# Mutations in a minibinder against an acetyltransferase

Acetyltransferase target: MYNDLTPELVAAREQAVLLSNQYNASFSRPAAERQAILRRLLGSIGEGVHFEPTFRCEFGRNIHIGNNFYANFDCVMLDGGGIFIGDDVLLAPRVGIYTSNHAIDAAERAAGGCYAKPVRIGNRVWIGAGVHVNQGVTIGDGSVIGSGSVVTSDIPPNVVAAGVPCRVLRPITDADKTGFRP

Starting binder: GYSEEDREVFERYLRWFVMVMNDFFGDEYEDEYREAMLEAFDIFMANGQDLEAAREEMLERINEIFPEHSEEDRELMLAYMMAMFSAFADR

Backbone model:
């Protein structure tokens, strides 16, 4: 449990708003310029990291992303507990990733009580539109999360999962291959 | 022969496999789900983590462990193993 209302954390959120505003406004600028803003905002990124507007995050500095990441419109990351994303990840519109919670006790919540657990998203994951990922969740490599899901517990690798709460529906197999070649 | 890192990752995948199998087929065969995954892992590792090379042997063992299940159910069990071991190989 930590105090969510310290002056340091308030200032960090203000800085994240300023930098994310700059990034979102830069949508038409050269990729190198946009990547430079992301490197100031986020904890670490690889190559080919892109967010469509309007990306929002609480701190930014606790977000770590590998290579070839694409997030569609209006994604949100509350990164107080750390967000760790691998390579080749796709986020559909309105995906929320939340690593912190207010205290359940109302008096502790009013005083700024907050607790956090990291979220980990593996390589080659595709998260559908309007999905919410709760704190402490690991989504295994290659998995696909159906639109509208609320992910409250870990998802194994290479599955299709969906629902509220999100449940494994089936494995991804060779039957899912179409033969597509770029 | 498996490294400590490999064993730790596999133990997590084993728990995930059992969880998924219990969810689909019920928990009365939980010990058998563990046995099947342990043996499948040995077969997978013995084939150099080549899932295609290991597939027929893994399925044969699943058929021996789960003779009371339908062929369709046993192939589904294999498909989950294949999905998890594919991720193991790609890490």

All structures and binding effects described here were predicted by computation, and none was measured experimentally.

## Binder helices 1 and 4 and the loop at His69

The first design introduced W16Y/A83S into the starting binder, the initial template, and gave a large predicted loss of binding. In the template, Trp16 on binder helix 1 lay against target Asp154, Pro156 and Pro157, while Ala83 on helix 4 contacted target Asn158 and formed a backbone hydrogen bond with it. The variant could not be placed reliably on the target. A smaller ring may have covered the prolines less well, but this design did not separate the two mutations.

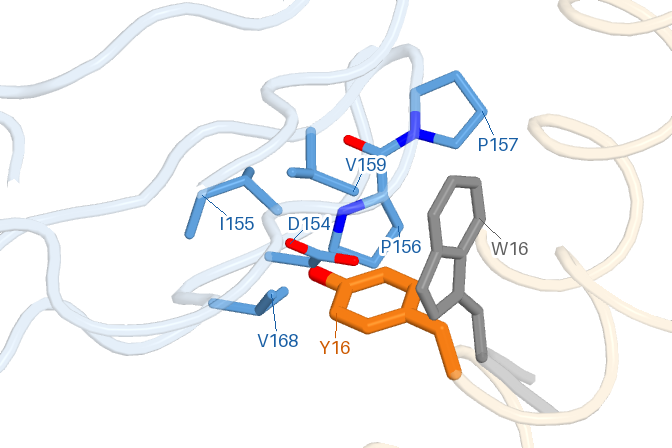
W16Y overlaid on the template's pose near target Asp154, Pro156 and Pro157, with the old side chain in gray, the new one in orange and target residues in blue. Dashes in these pictures mark polar contacts in a single prediction; only those that persist from model to model count as bonds in the text.

Y13F/D90P was predicted to weaken binding. Binder Tyr13, on helix 1, had rested against target Pro157, and Asp90, at the end of helix 4, had only grazed target Arg124. No dependable binding geometry emerged for the variant. Either removal of the tyrosine hydroxyl or distortion of the helix end by proline could have contributed.

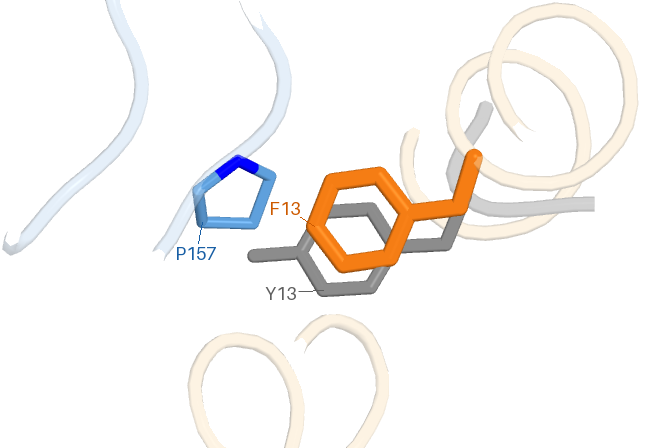
Y13F beside target Pro157.

The single mutation H69F produced a large predicted loss. His69 lay in a binder loop without persistent target contact, and the variant's position on the target was uncertain. The contacts did not explain this result.

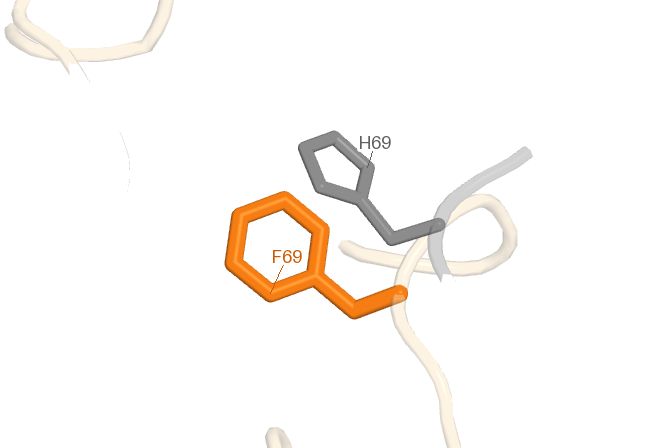
H69F, with no target residue close enough to be drawn.

With D90Y came a predicted gain, and this design became the template. Whereas the aspartate had scarcely reached target Arg124, the tyrosine lay against it, as aromatic rings often do with arginine. Binder Trp16 also gained a contact with target Thr138, so the benefit may not have been wholly local.

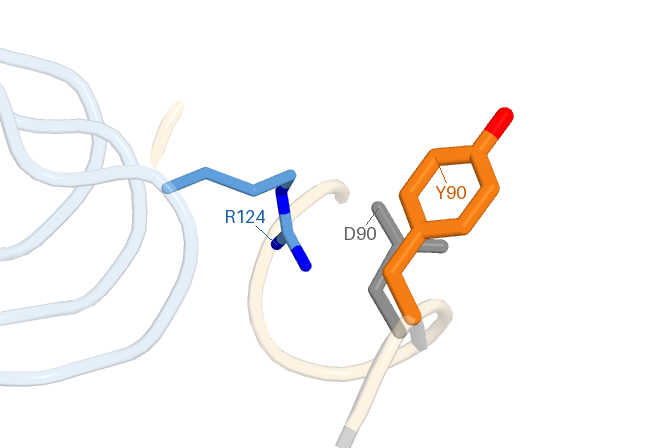
D90Y beside target Arg124.

## The target surface from Pro156 to Pro171

On the Tyr90 template, Y13V/M84F was predicted to weaken binding greatly. Binder Tyr13 had contacted target Pro157, and Met84, on helix 4, had contacted both Pro156 and Pro157. The variant had no well-defined bound arrangement. Valine offers less reach than tyrosine, and phenylalanine is less adaptable than methionine, so either mutation might have spoiled the fit around the prolines.

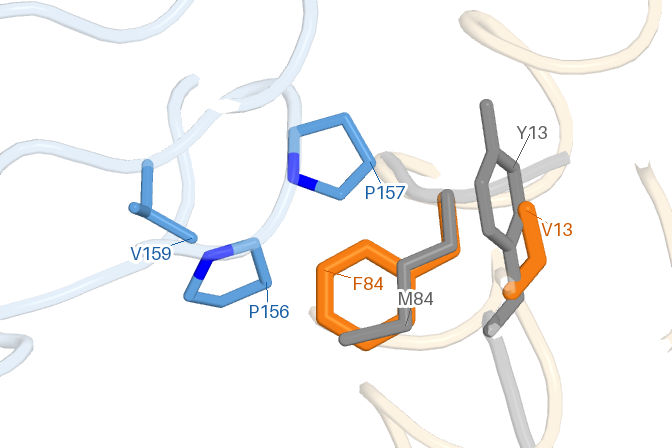
Y13V/M84F with target Pro156, Pro157 and Val159.

Y80R led to a large predicted loss. Tyr80, on binder helix 4, had been surrounded by target Val159, Val168, Arg170 and Pro171, and the arginine variant could not be positioned with confidence. A positive charge was probably ill suited to a largely nonpolar site that already included an arginine.

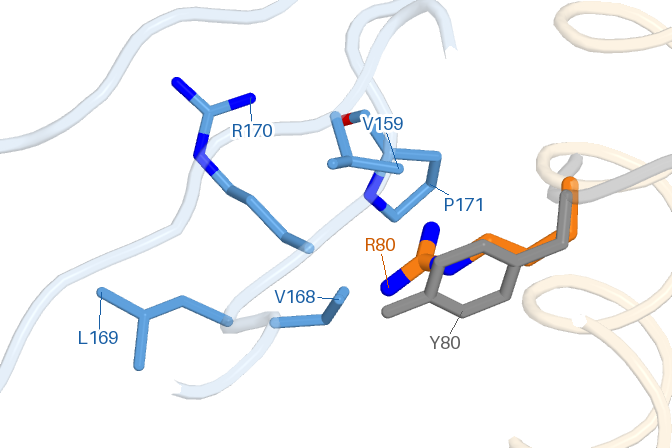
Y80R overlaid on the template's pose among target Val159, Val168, Arg170 and Pro171.

For F24W/R91D, the prediction was much weaker binding. Both binder residues had made only marginal contacts, Phe24 on helix 1 with target Val168 and Leu169, and the terminal Arg91 with target Asp141. Modelling gave no reliable complex for the variant. The larger indole may have crowded the target strand, or the new carboxylate may have been repelled by Asp141, but neither mutation was tested alone.

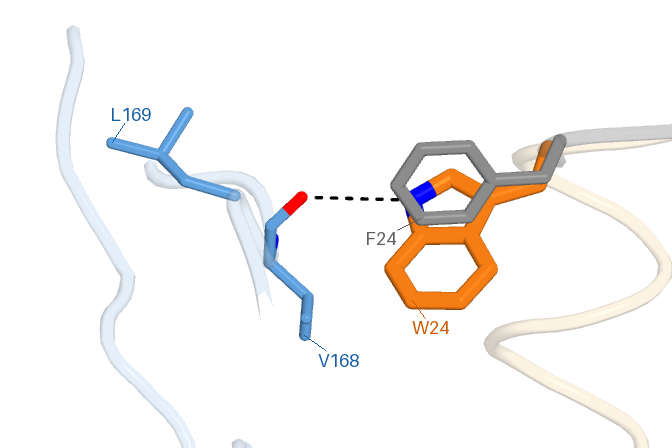
F24W beside target Val168 and Leu169.

Y80F yielded a large predicted gain and was carried forward with Tyr90. The phenylalanine retained the tyrosine's contacts with target Val159, Val168, Arg170 and Pro171, and binder Phe24 now settled against target Val168. Because only a hydroxyl was removed, the likely explanation was that this site accommodated an aromatic ring but penalized burial of a polar group. That reading also fitted the loss with arginine.

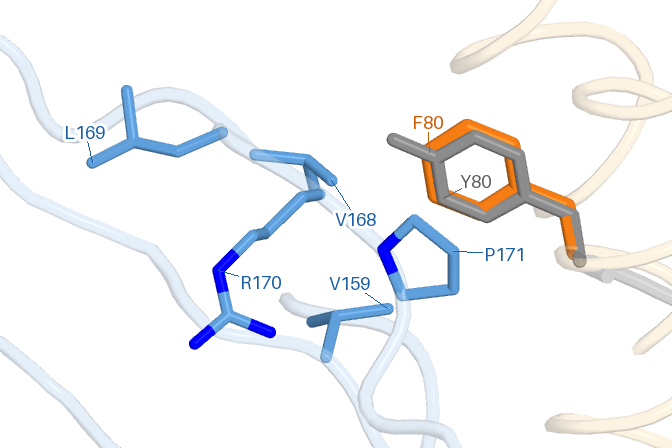
Y80F among target Val159, Val168, Arg170 and Pro171.

## Binder helix 4 and position 42 on helix 2

D42E/Y90D was predicted to strengthen binding, giving a new template with Glu42, Phe80 and the original Asp90. Binder position 42 had no sustained target contact as either residue, and the reversion at position 90 reduced the contact with target Arg124 to a glancing one. These contacts did not account for the gain, which could not be assigned to either mutation. Tyr90, although helpful earlier, appeared dispensable in this combination.

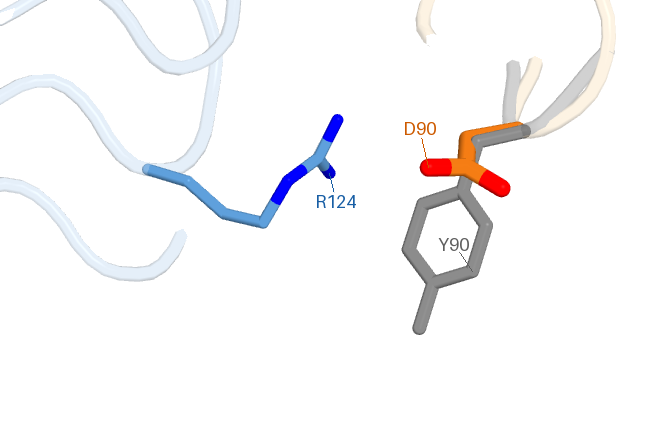
Y90D beside target Arg124.

A83S, now tested alone, resulted in a predicted loss. The serine kept both the contact and the backbone hydrogen bond with target Asn158, and it added a hydrogen bond to the backbone of target Ile172. The extra bond may not have repaid the cost of stripping water from the hydroxyl, and serine also favors helices less than alanine does.

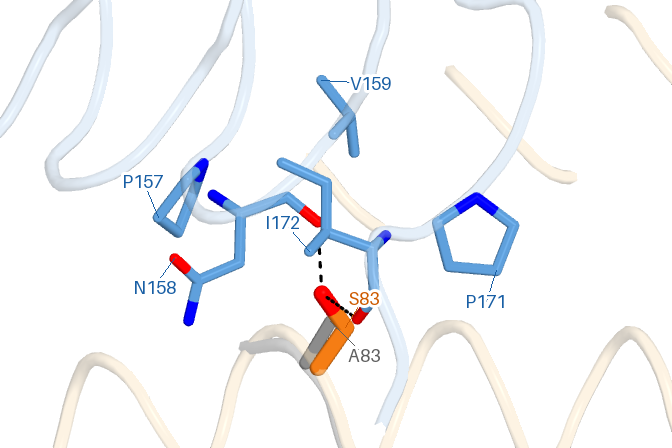
A83S near target Asn158, Pro171 and Ile172.

The pair F80N/A87Y caused a large predicted loss. In the template, binder Phe80 had occupied the site between the target valines and Pro171, and Ala87, on helix 4, had sat against target Pro157. How the variant would bind remained unresolved. A small polar amide at position 80 probably forfeited nonpolar packing, and a tyrosine at position 87 may have been too bulky, although their separate effects were unknown.

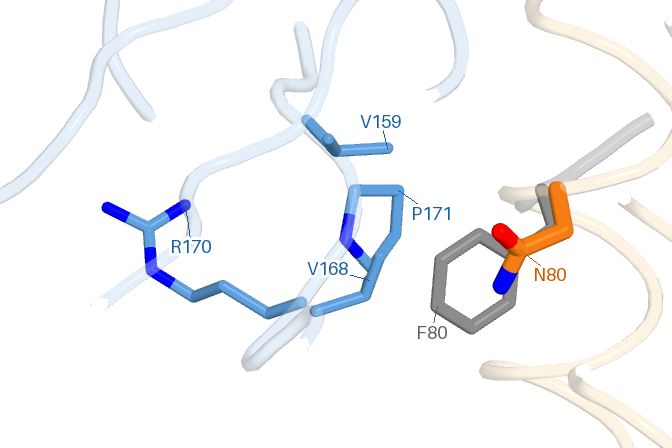
F80N overlaid on the template's pose among target Val159, Val168, Arg170 and Pro171.

A87G was predicted to weaken binding sharply. The alanine had fitted against target Pro157, whereas the glycine only brushed Asp141, Pro157 and Asn158. Binder Phe24 also lost its contact with target Val168. The alanine methyl group may have both filled a small space at the interface and stabilized helix 4, which glycine would make more flexible.

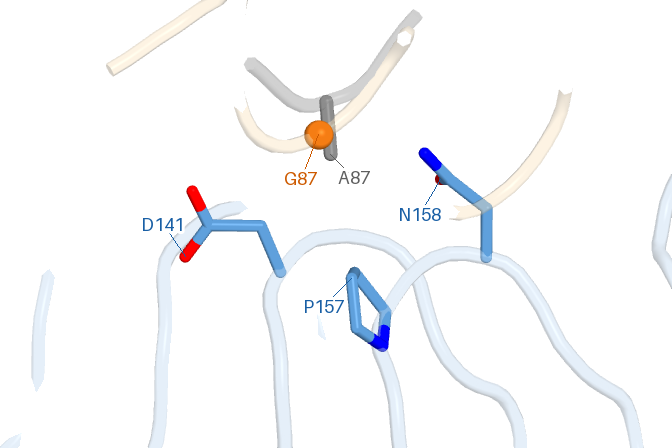
A87G near target Asp141, Pro157 and Asn158.

S86L, on binder helix 4, gave a predicted loss. Serine and leucine alike made only light contact with target Asn158, so the added nonpolar bulk found no real partner. On helix 1, binder Val20 lost its contact with target Val168, which suggested a shift in how the binder was seated.

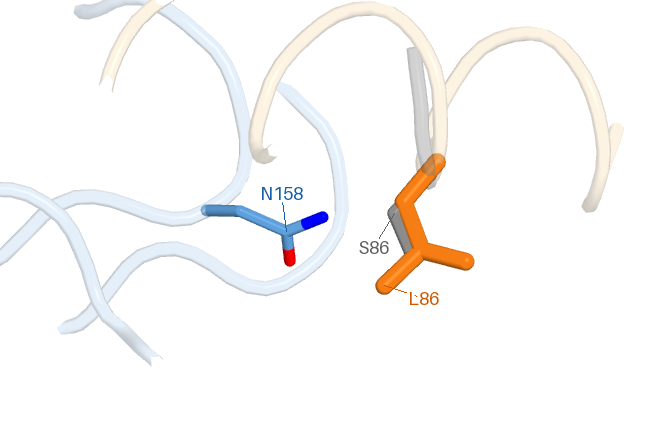
S86L beside target Asn158.

## Binder helix 1 opposite Pro156, Pro157 and Val168

Binding was predicted to weaken with Y13N. The binder's tyrosine ring had lain against target Pro157, which the shorter asparagine hardly reached. Aromatic faces associate favorably with proline rings, and a small amide was probably a poor substitute.

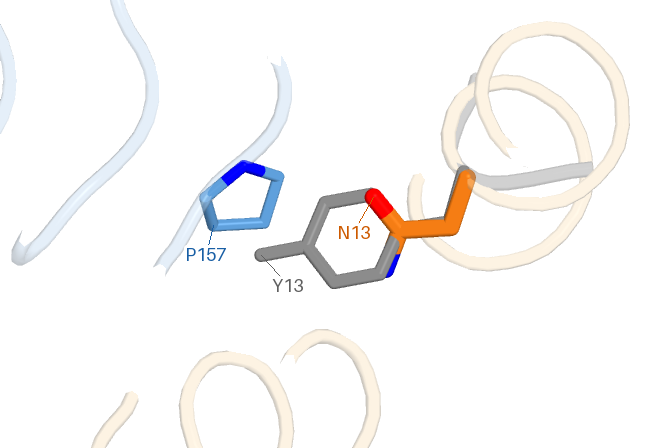
Y13N beside target Pro157.

V20Y brought a large predicted loss. The tyrosine kept the valine's contact with target Val168 and extended to Pro156. However, binder Met19 lost its own contact with that proline, and binder Trp16 lost both its contact with target Thr138 and the hydrogen bond it made to Asp154 in the template. The larger side chain appeared to gain its contact by displacing its neighbors.

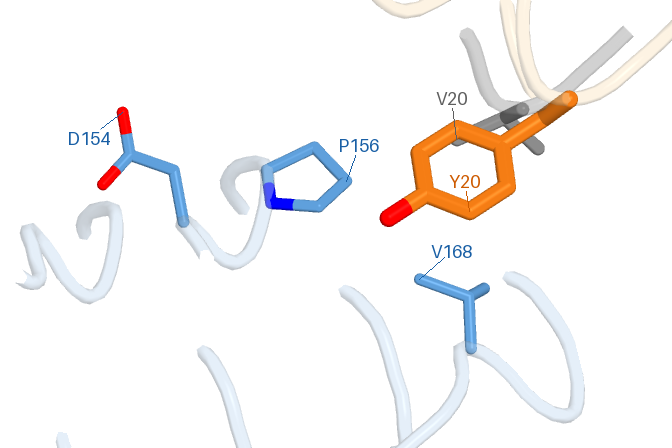
V20Y with target Asp154, Pro156 and Val168.

Y13A was predicted to weaken binding substantially. Unlike the tyrosine on target Pro157, the alanine made no lasting target contact, and binder Trp16 again lost its Thr138 contact and Asp154 hydrogen bond. Together with the milder loss for asparagine, this suggested that Tyr13 both covered the proline and helped keep Trp16 in position.

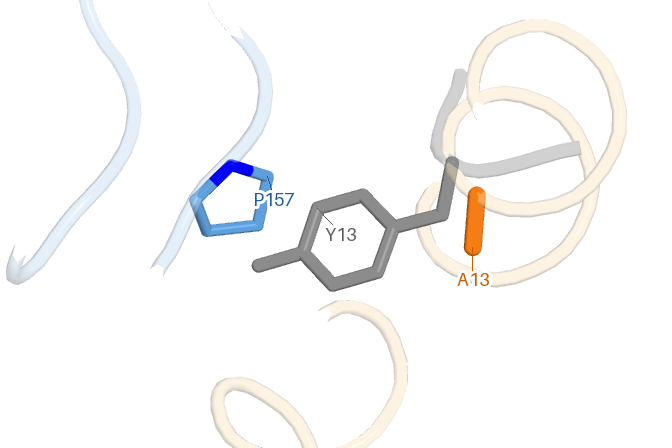
Y13A beside target Pro157.

## The complete interface

The best design overall was the template produced by D42E/Y90D. It differed from the starting binder by D42E/Y80F, showed a large predicted gain over it, and had a confidently modelled interface.

Final binder: GYSEEDREVFERYLRWFVMVMNDFFGDEYEDEYREAMLEAFEIFMANGQDLEAAREEMLERINEIFPEHSEEDRELMLAFMMAMFSAFADR

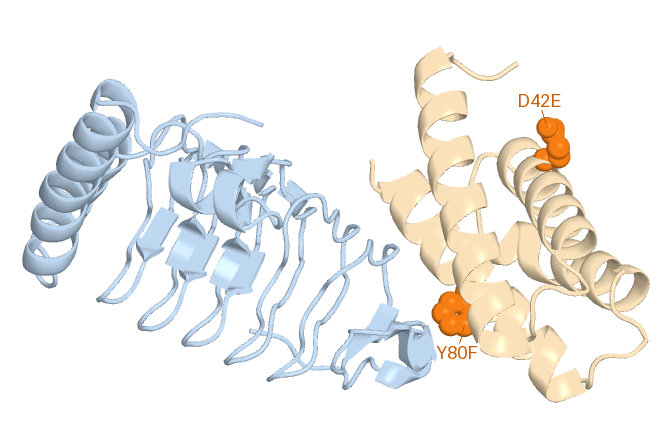
The final complex, with the target in pale blue, the binder in pale orange and the side chains changed by D42E/Y80F as orange spheres.

The predictions favored a binder that covered the target's prolines and valines with closely fitted, mostly nonpolar side chains from two helices. On binder helix 4, the clearest preference was for phenylalanine at position 80, an aromatic ring without a polar group, facing target Val159, Val168, Arg170 and Pro171. Alanine was preferred to serine at position 83 and to glycine at position 87. Binder Leu76 and Ala79 contacted target Pro171, and Met84 spanned Pro156 and Pro157, although none of these three was mutated alone.

On binder helix 1, the predictions favored large aromatic residues, Tyr13 and Trp16, around the target's Asp154 to Pro157 loop, and a compact Val20 against Val168. Support for Trp16 came from its contacts and a paired mutation only. Binder Met19 and Phe24 extended the nonpolar surface, and Asp23 formed a salt bridge with target Arg167 whose contribution was not tested.

The predictions argued against polar or charged groups at binder position 80, shorter side chains at 13 and 87, added bulk at 20 and 86, and phenylalanine at loop position 69. An extra hydrogen bond or contact did not by itself ensure a predicted gain, and the favored designs kept the existing packing of both helices on the target's prolines and valines.